User: A phenylalanine on a helix of the target, flanked by a lysine and arginines, marks the site on this gammaproteobacterial PilZ domain-containing protein.

The target sequence is: MYPEQKVENRYFPRIRLSMKVDLIRRGQNIGSAVTQDLSLGGMALELEKPNLIPNDIVLLEVWIHGVVQTLRGFVIYTVKNKSGIMLIGMSKEATRAYFNFLRDMNIPLRMVLDKASH

The starting minibinder, 68 residues long, is: MEKLSKEEVLELSKEQLINIYEVFKEDYGDKALKKLSSEKFAAFLDTGDPKKRREFFRFLAEAFALAQ

The two are predicted to dock like this:
Amino acid sequence: MYPEQKVENRYFPRIRLSMKVDLIRRGQNIGSAVTQDLSLGGMALELEKPNLIPNDIVLLEVWIHGVVQTLRGFVIYTVKNKSGIMLIGMSKEATRAYFNFLRDMNIPLRMVLDKASH
Amino acid sequence: MEKLSKEEVLELSKEQLINIYEVFKEDYGDKALKKLSSEKFAAFLDTGDPKKRREFFRFLAEAFALAQ
């Protein structure tokens, strides 16, 4: 179940990195957000305004190495101006660009095993 | 950007995990994942056992950290 995964089942290490993200829904820019943390599997966002609803699909435009990459997200939760995003169904090219970006940011080596006390 | 069913979201999340696995394998070679093929990985995801899926993704995360 997707909601249960957001708390107990994080698979990838997360880094604290602030990056601007433009939010696209149905071909329209609906606002921006700033990441609070990132991982290969998702993002925590602070929204400019609370415009994301759980279970929605949103595209996230991010600037990586001079190129706009479009990531695809499923909204796990939204509480006030904060949303948890699971990355889904992205192209292999976008996945590689994001993977290499996180690696280049010298991701802190903190393994959050499934047993982390959250 | 159409509304997706829960089943469609699940399948897309599996596709994304496979994409991550394949990018990692391509970038770091088979040495890091020599015991695990793409076919075994896909079958592993299809078991439906969340504990085994979590163990596999923990393995990937550790391999990613070591490749840094």

How do they meet?

Model: That phenylalanine is target F99. The binder's first helix runs along the target's K92–F99 stretch, the I88–M90 segment and F74, with its fourth helix alongside. All structures and effects here are computational predictions, judged at the interface rather than measured.

User: What do the binder mutations V9F and E11A do?

Model: They are predicted to be tolerated, without a clear gain, so neither is kept. Both lie in helix 1. F9 retains valine's contact with target F74 and reaches M86, while position 11 has no steady partner either way. The pose shifts, and binder L17 and I20 leave target F12, perhaps offsetting the new packing.

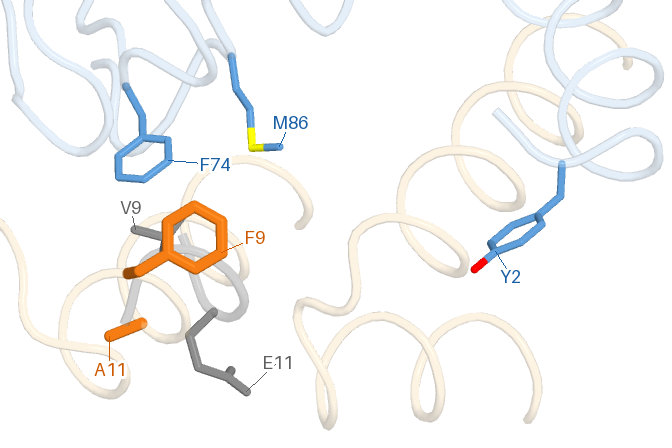
V9F and E11A near target F74 and M86, with old side chains gray, new ones orange and target residues blue. Each close-up shows one of several predicted models, with close polar atoms joined by dashes; the text follows the consensus of the predictions, so the two can differ.

User: And I20T, in the same helix?

Model: It is a predicted gain and becomes the parent sequence. Isoleucine packs against target F12 and L40, whereas threonine only grazes T95. The smaller side chain may let the helix settle differently: in the shifted pose, binder N19, V23 and D27 gain packing on target K92, T95 and R96, respectively.

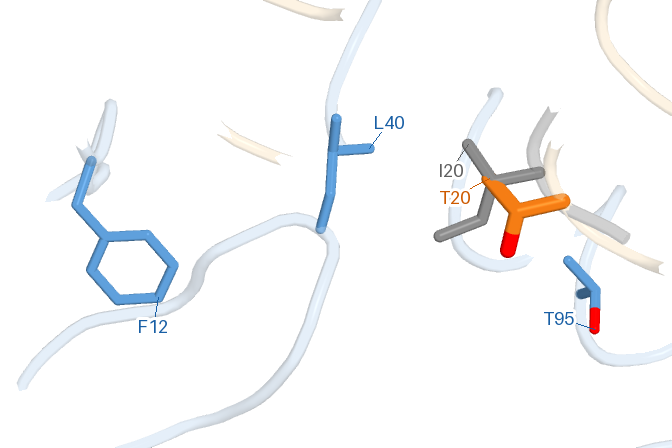
I20T with target F12, L40 and T95.

User: What about M1E, P50I and R53H together?

Model: This mutant is predicted to bind much more tightly, and all three mutations carry forward. In helix 4, P50 has no steady partner, but I50 lies against target F74 and M86, a greasy surface suited to isoleucine. H53 gives up arginine's hydrogen bonds to the backbone of target G41 and L87, and E1 only brushes the target. The new hydrophobic packing is a plausible cause, though no mutation is isolated.

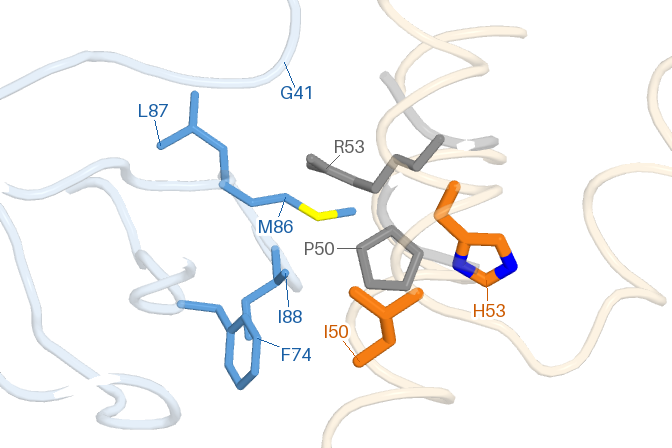
R53H and P50I with target G41, F74, M86 and L87.

User: How does N19Q fare in helix 1?

Model: It is predicted to be very damaging. Asparagine hydrogen-bonds to the target's M90 backbone and rests on K92. Glutamine keeps both and adds hydrogen bonds to T95 and the backbone of S91 and K92, while binder E22 loses its packing on K92. The contacts don't explain so large a loss, though the longer side chain may crowd this spot.

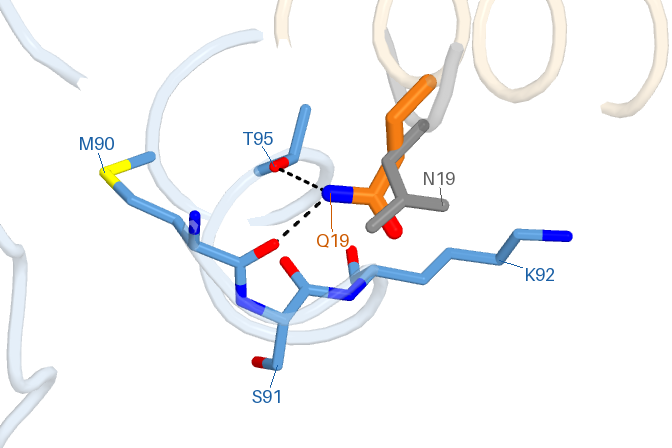
N19Q beside target M90, S91, K92 and T95.

User: Next, L12M, F24Y and E26R?

Model: A large predicted loss, with no reliable placement of the binder. In the parent sequence, L12 sits on target I88 and G89, F24 on L40 and F99, and E26 forms salt bridges with K92 and R96. Arginine facing those positive charges could be repelled, and tyrosine's hydroxyl may not suit a nonpolar patch, but the blame can't be assigned.

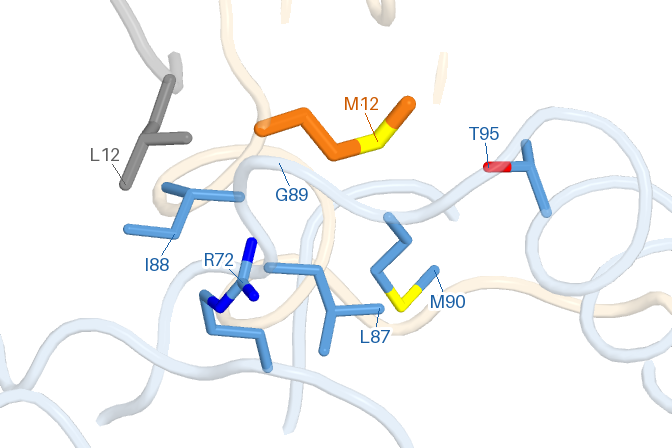
L12M laid onto the parent sequence's pose, near target I88 and G89.

User: What happens with E2N and Y28R?

Model: The mutant is a poorer predicted binder. Position 2, in the opening loop, only skims the target either way. Y28, at the end of helix 1, hydrogen-bonds to target R103 and packs against it and L113; arginine merely grazes D114. Binder D27 also loses its salt bridge to target R96. Replacing a ring with a positive charge near R103 is the likelier culprit.

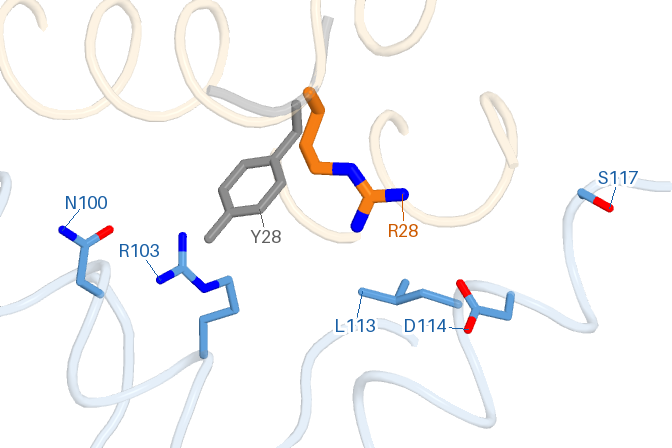
Y28R with target R103, L113 and D114.

User: And R54N, in helix 4?

Model: It is predicted to bind more weakly. Arginine lies across target I76 and M86, whereas asparagine hardly reaches M86. Arginine's long aliphatic stem probably serves as a hydrophobic contact that a short amide can't supply.

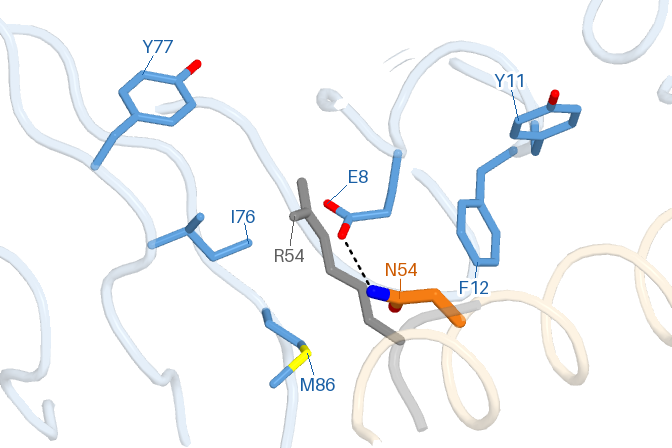
R54N near target I76 and M86.

User: What of V23D with I50W?

Model: The pair is predicted to be severely damaging. V23 packs on target K92 and R96. Aspartate gains a salt bridge with R96 but also lies against the nonpolar ring of F99, and tryptophan extends position 50's packing to target I76. The pose shifts, and binder E22 and E26 lose their salt bridges to K92. Either a partly buried charge or the added bulk could be responsible.

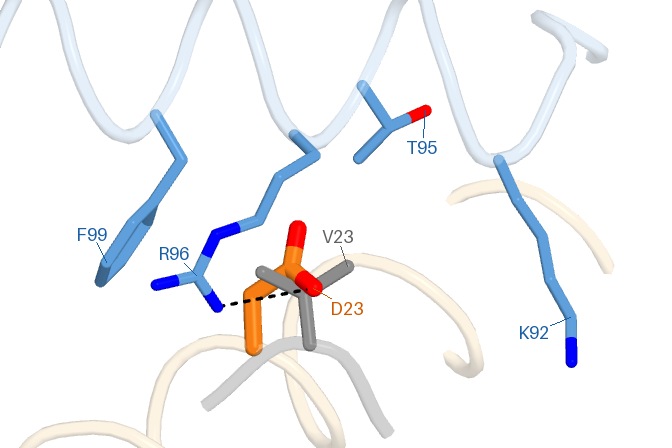
V23D among target K92, T95, R96 and F99.

User: Does E62D change anything?

Model: It is predicted to be neutral, and the parent sequence stands. This helix 4 glutamate has no steady target partner. Aspartate keeps the charge and touches target R10, to no evident benefit.

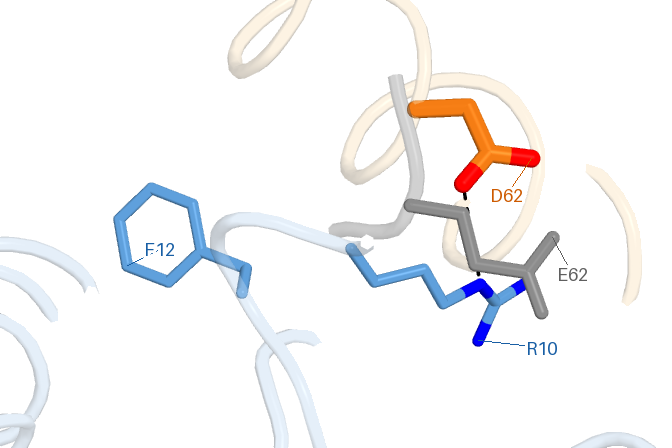
E62D near target R10 and F12.

User: How about S13F, in helix 1?

Model: That is a predicted loss. Serine just skims target M86 and I88, while phenylalanine packs on M86. Binder H53 also gains contact with M86, but R54 loses it, so the ring may be displacing a useful neighbor.

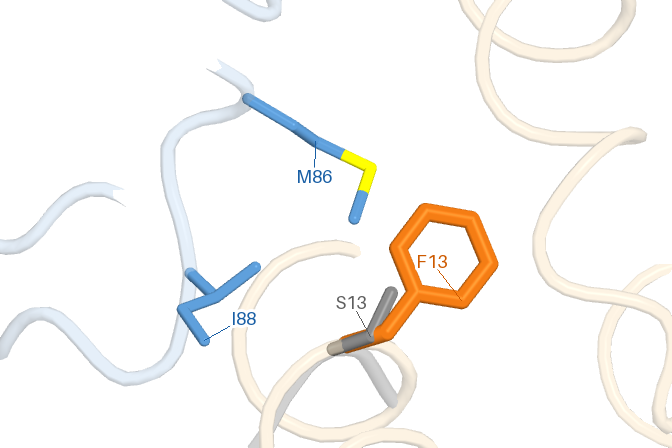
S13F beside target M86 and I88.

User: And A32Y with I50P?

Model: Weaker binding is predicted. Position 32, in helix 2, has no steady target contact either way. Restoring proline at 50 keeps target M86 but loses F74, and binder F24 comes off target L40. Proline may alter the start of helix 4, though an effect of tyrosine on the fold can't be excluded.

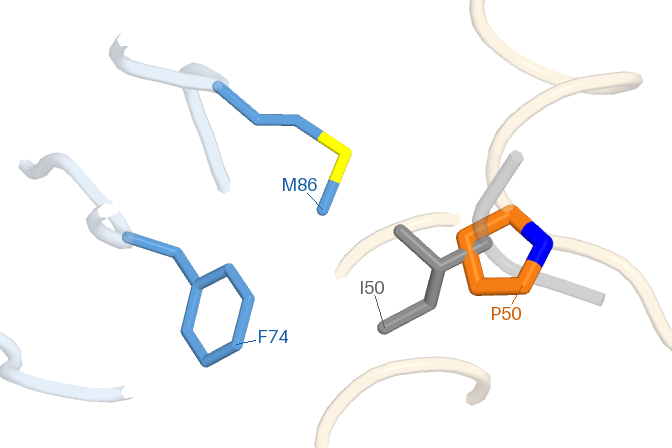
I50P with target F74 and M86.

User: What does E62L do?

Model: It is predicted to be damaging. Neither residue holds a steady target contact, so contacts offer no explanation, although the pose shifts. Since aspartate is tolerated, this position may prefer an acidic or polar side chain.

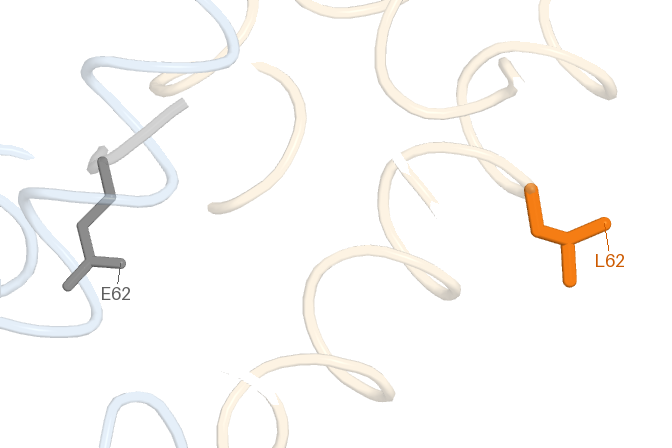
E62L with the old binder laid onto the new pose, and no target residue close enough to draw.

User: And I50V?

Model: The change is predicted to be tolerated, with no clear gain, so isoleucine stays. Valine holds target M86 but falls short of F74. Proline has those same contacts, which suggests that losing F74 alone doesn't explain the A32Y/I50P result.

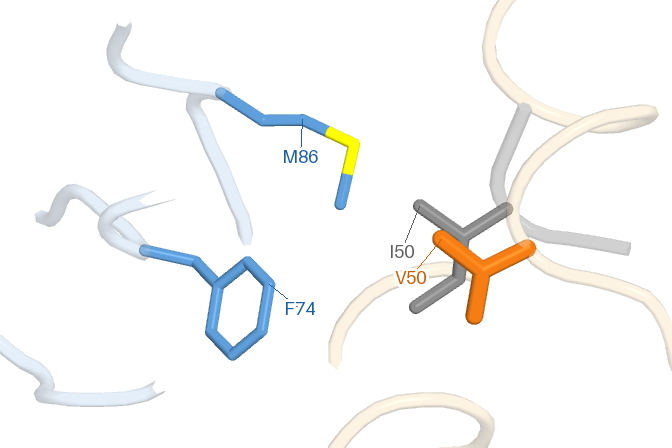
I50V with target F74 and M86.

User: What about E2A and A65K?

Model: Together they are predicted to be advantageous, and both join the parent sequence. E2 brushes target R25, R26 and I57, and alanine only R26. Position 65, in helix 4, has no steady partner before or after. These contacts don't account for the gain.

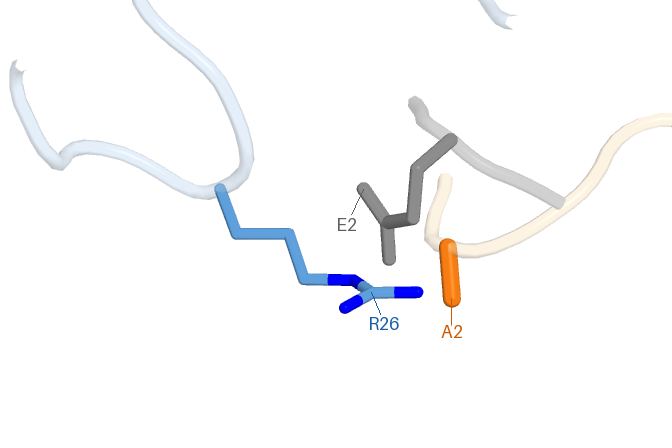
E2A near target R26, with the old binder laid onto the new pose.

User: How do E26D and Y28F fare?

Model: This mutant is a far poorer predicted binder. The shorter aspartate keeps the salt bridge to target K92 but loses R96. Phenylalanine packs on target N100 and R103, yet lacks the hydroxyl to hydrogen-bond with them as tyrosine does. The pose shifts, breaking the backbone hydrogen bond between binder L12 and target G89. Both acid length and hydroxyl may matter, but they aren't separated here.

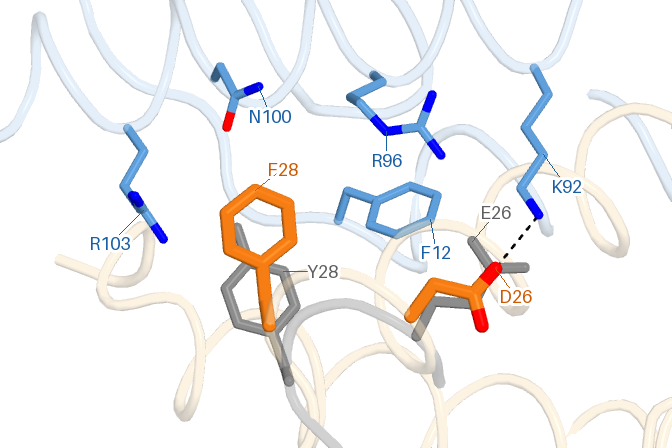
Y28F and E26D with target K92, R96, N100 and R103.

User: And L12F with E22S?

Model: They give a predicted loss. F12 on the binder preserves leucine's packing on target I88 and G89 and its backbone hydrogen bond, and also reaches R72. Position 22 only grazes target K92 either way, but serine removes a complementary charge. That or the ring's bulk could be the cost; the contacts don't settle it.

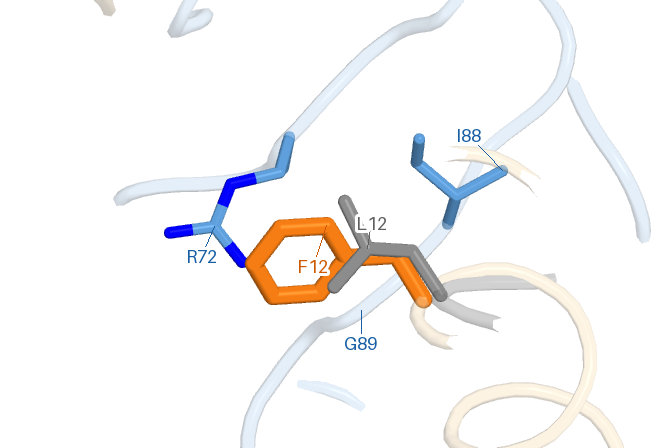
L12F with target R72, I88 and G89.

User: What do N19T and F64Y do?

Model: The mutant is a better predicted binder and becomes the parent sequence. Threonine gives up the hydrogen bond to target M90 and packs on K92 and T95. In helix 4, the ring at 64 trades target Y11 and F12 for L109. Either mutation could be responsible, though alongside N19Q this suggests that compact fit matters more at 19 than hydrogen bonding.

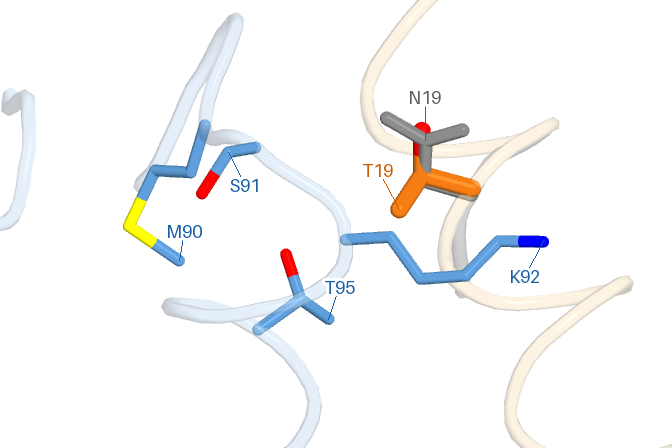
N19T beside target M90, S91, K92 and T95.

User: What about A61V with E62D?

Model: Much weaker binding is predicted. A61, in helix 4, lightly touches target F12 and L40; valine has no steady partner, and D62 only grazes target Y11. The pose shifts, pulling binder L12 off target G89 and T20 off F99. E62D alone is tolerated in an earlier parent sequence, so suspicion falls on valine, which is bulkier and less suited to helices than alanine.

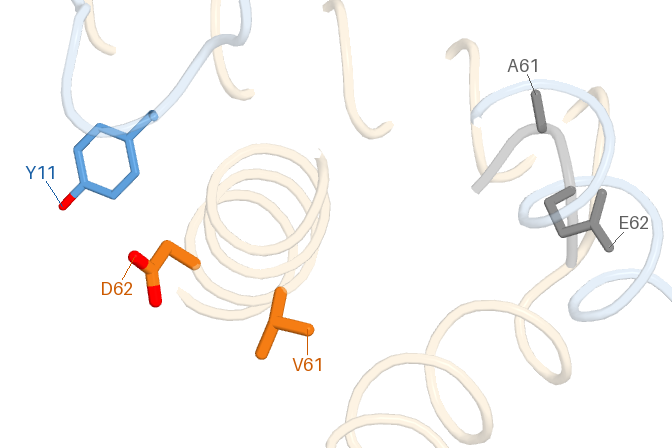
A61V and E62D near target Y11, with the old binder laid onto the new pose.

User: And S13D, T20V and I50P?

Model: They are predicted to be highly damaging, leaving no dependable model of the complex. In the parent sequence, S13 skims target M86 and I88, T20 rests on F99, and I50 covers F74 and M86. Aspartate would put a charge beside nonpolar residues, valine removes a hydroxyl, and proline has already appeared in a predicted loss. None can be singled out.

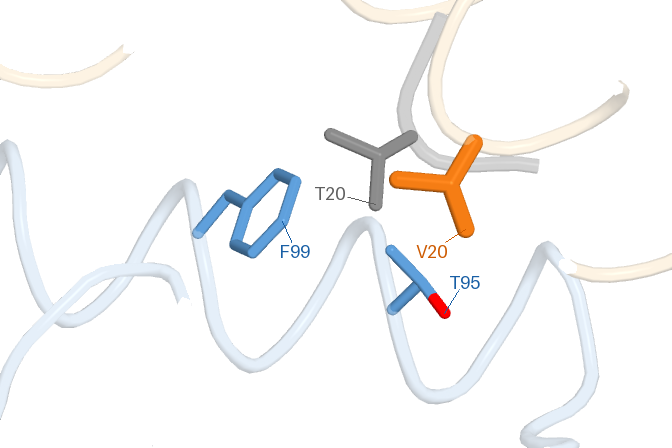
T20V laid onto the parent sequence's pose, near target T95 and F99.

User: Which design comes out best, and what does this target want?

Model: The best carries M1E, E2A, N19T, I20T, P50I, R53H, F64Y and A65K. It is a far better predicted binder than the start, with a confidently modelled interface.

Its sequence is: EAKLSKEEVLELSKEQLITTYEVFKEDYGDKALKKLSSEKFAAFLDTGDIKKHREFFRFLAEAYKLAQ

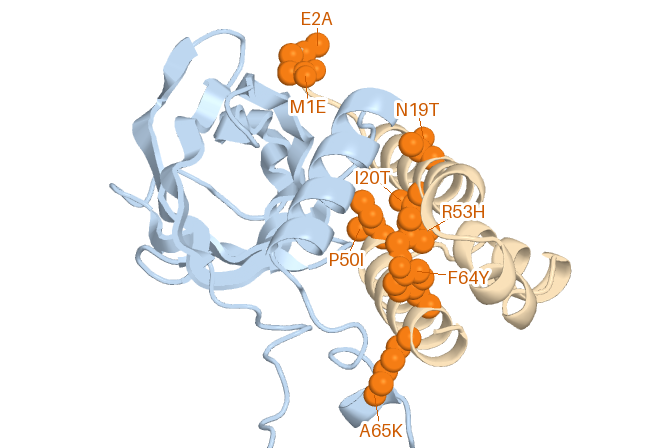
The final complex, with the target pale blue, the binder pale orange and side chains that differ from the start as orange spheres.

The predictions favor a first helix with compact residues at 19 and 20, and nonpolar V23 and F24 around target F99. Binder E22, E26 and D27 supply acids for target K92 and R96, while Y28 offers a ring and hydroxyl near N100 and R103. Further back, binder L12 pairs with the target's G89 backbone, and Q16, never varied, hydrogen-bonds to M90 and T95.

In helix 4, they favor isoleucine or valine at 50 and the long side chain of R54 over the target's F74, I76 and M86 patch, with alanine at 61 and an acid at 62.

They disfavor glutamine at 19, phenylalanine at 13, asparagine at 54 and leucine at 62. Less certainly, since these come in combinations, they argue against positive charge at 26 or 28, a shorter acid at 26, aspartate at 23, and proline or tryptophan at 50. Extra contacts alone are no guarantee of a predicted gain.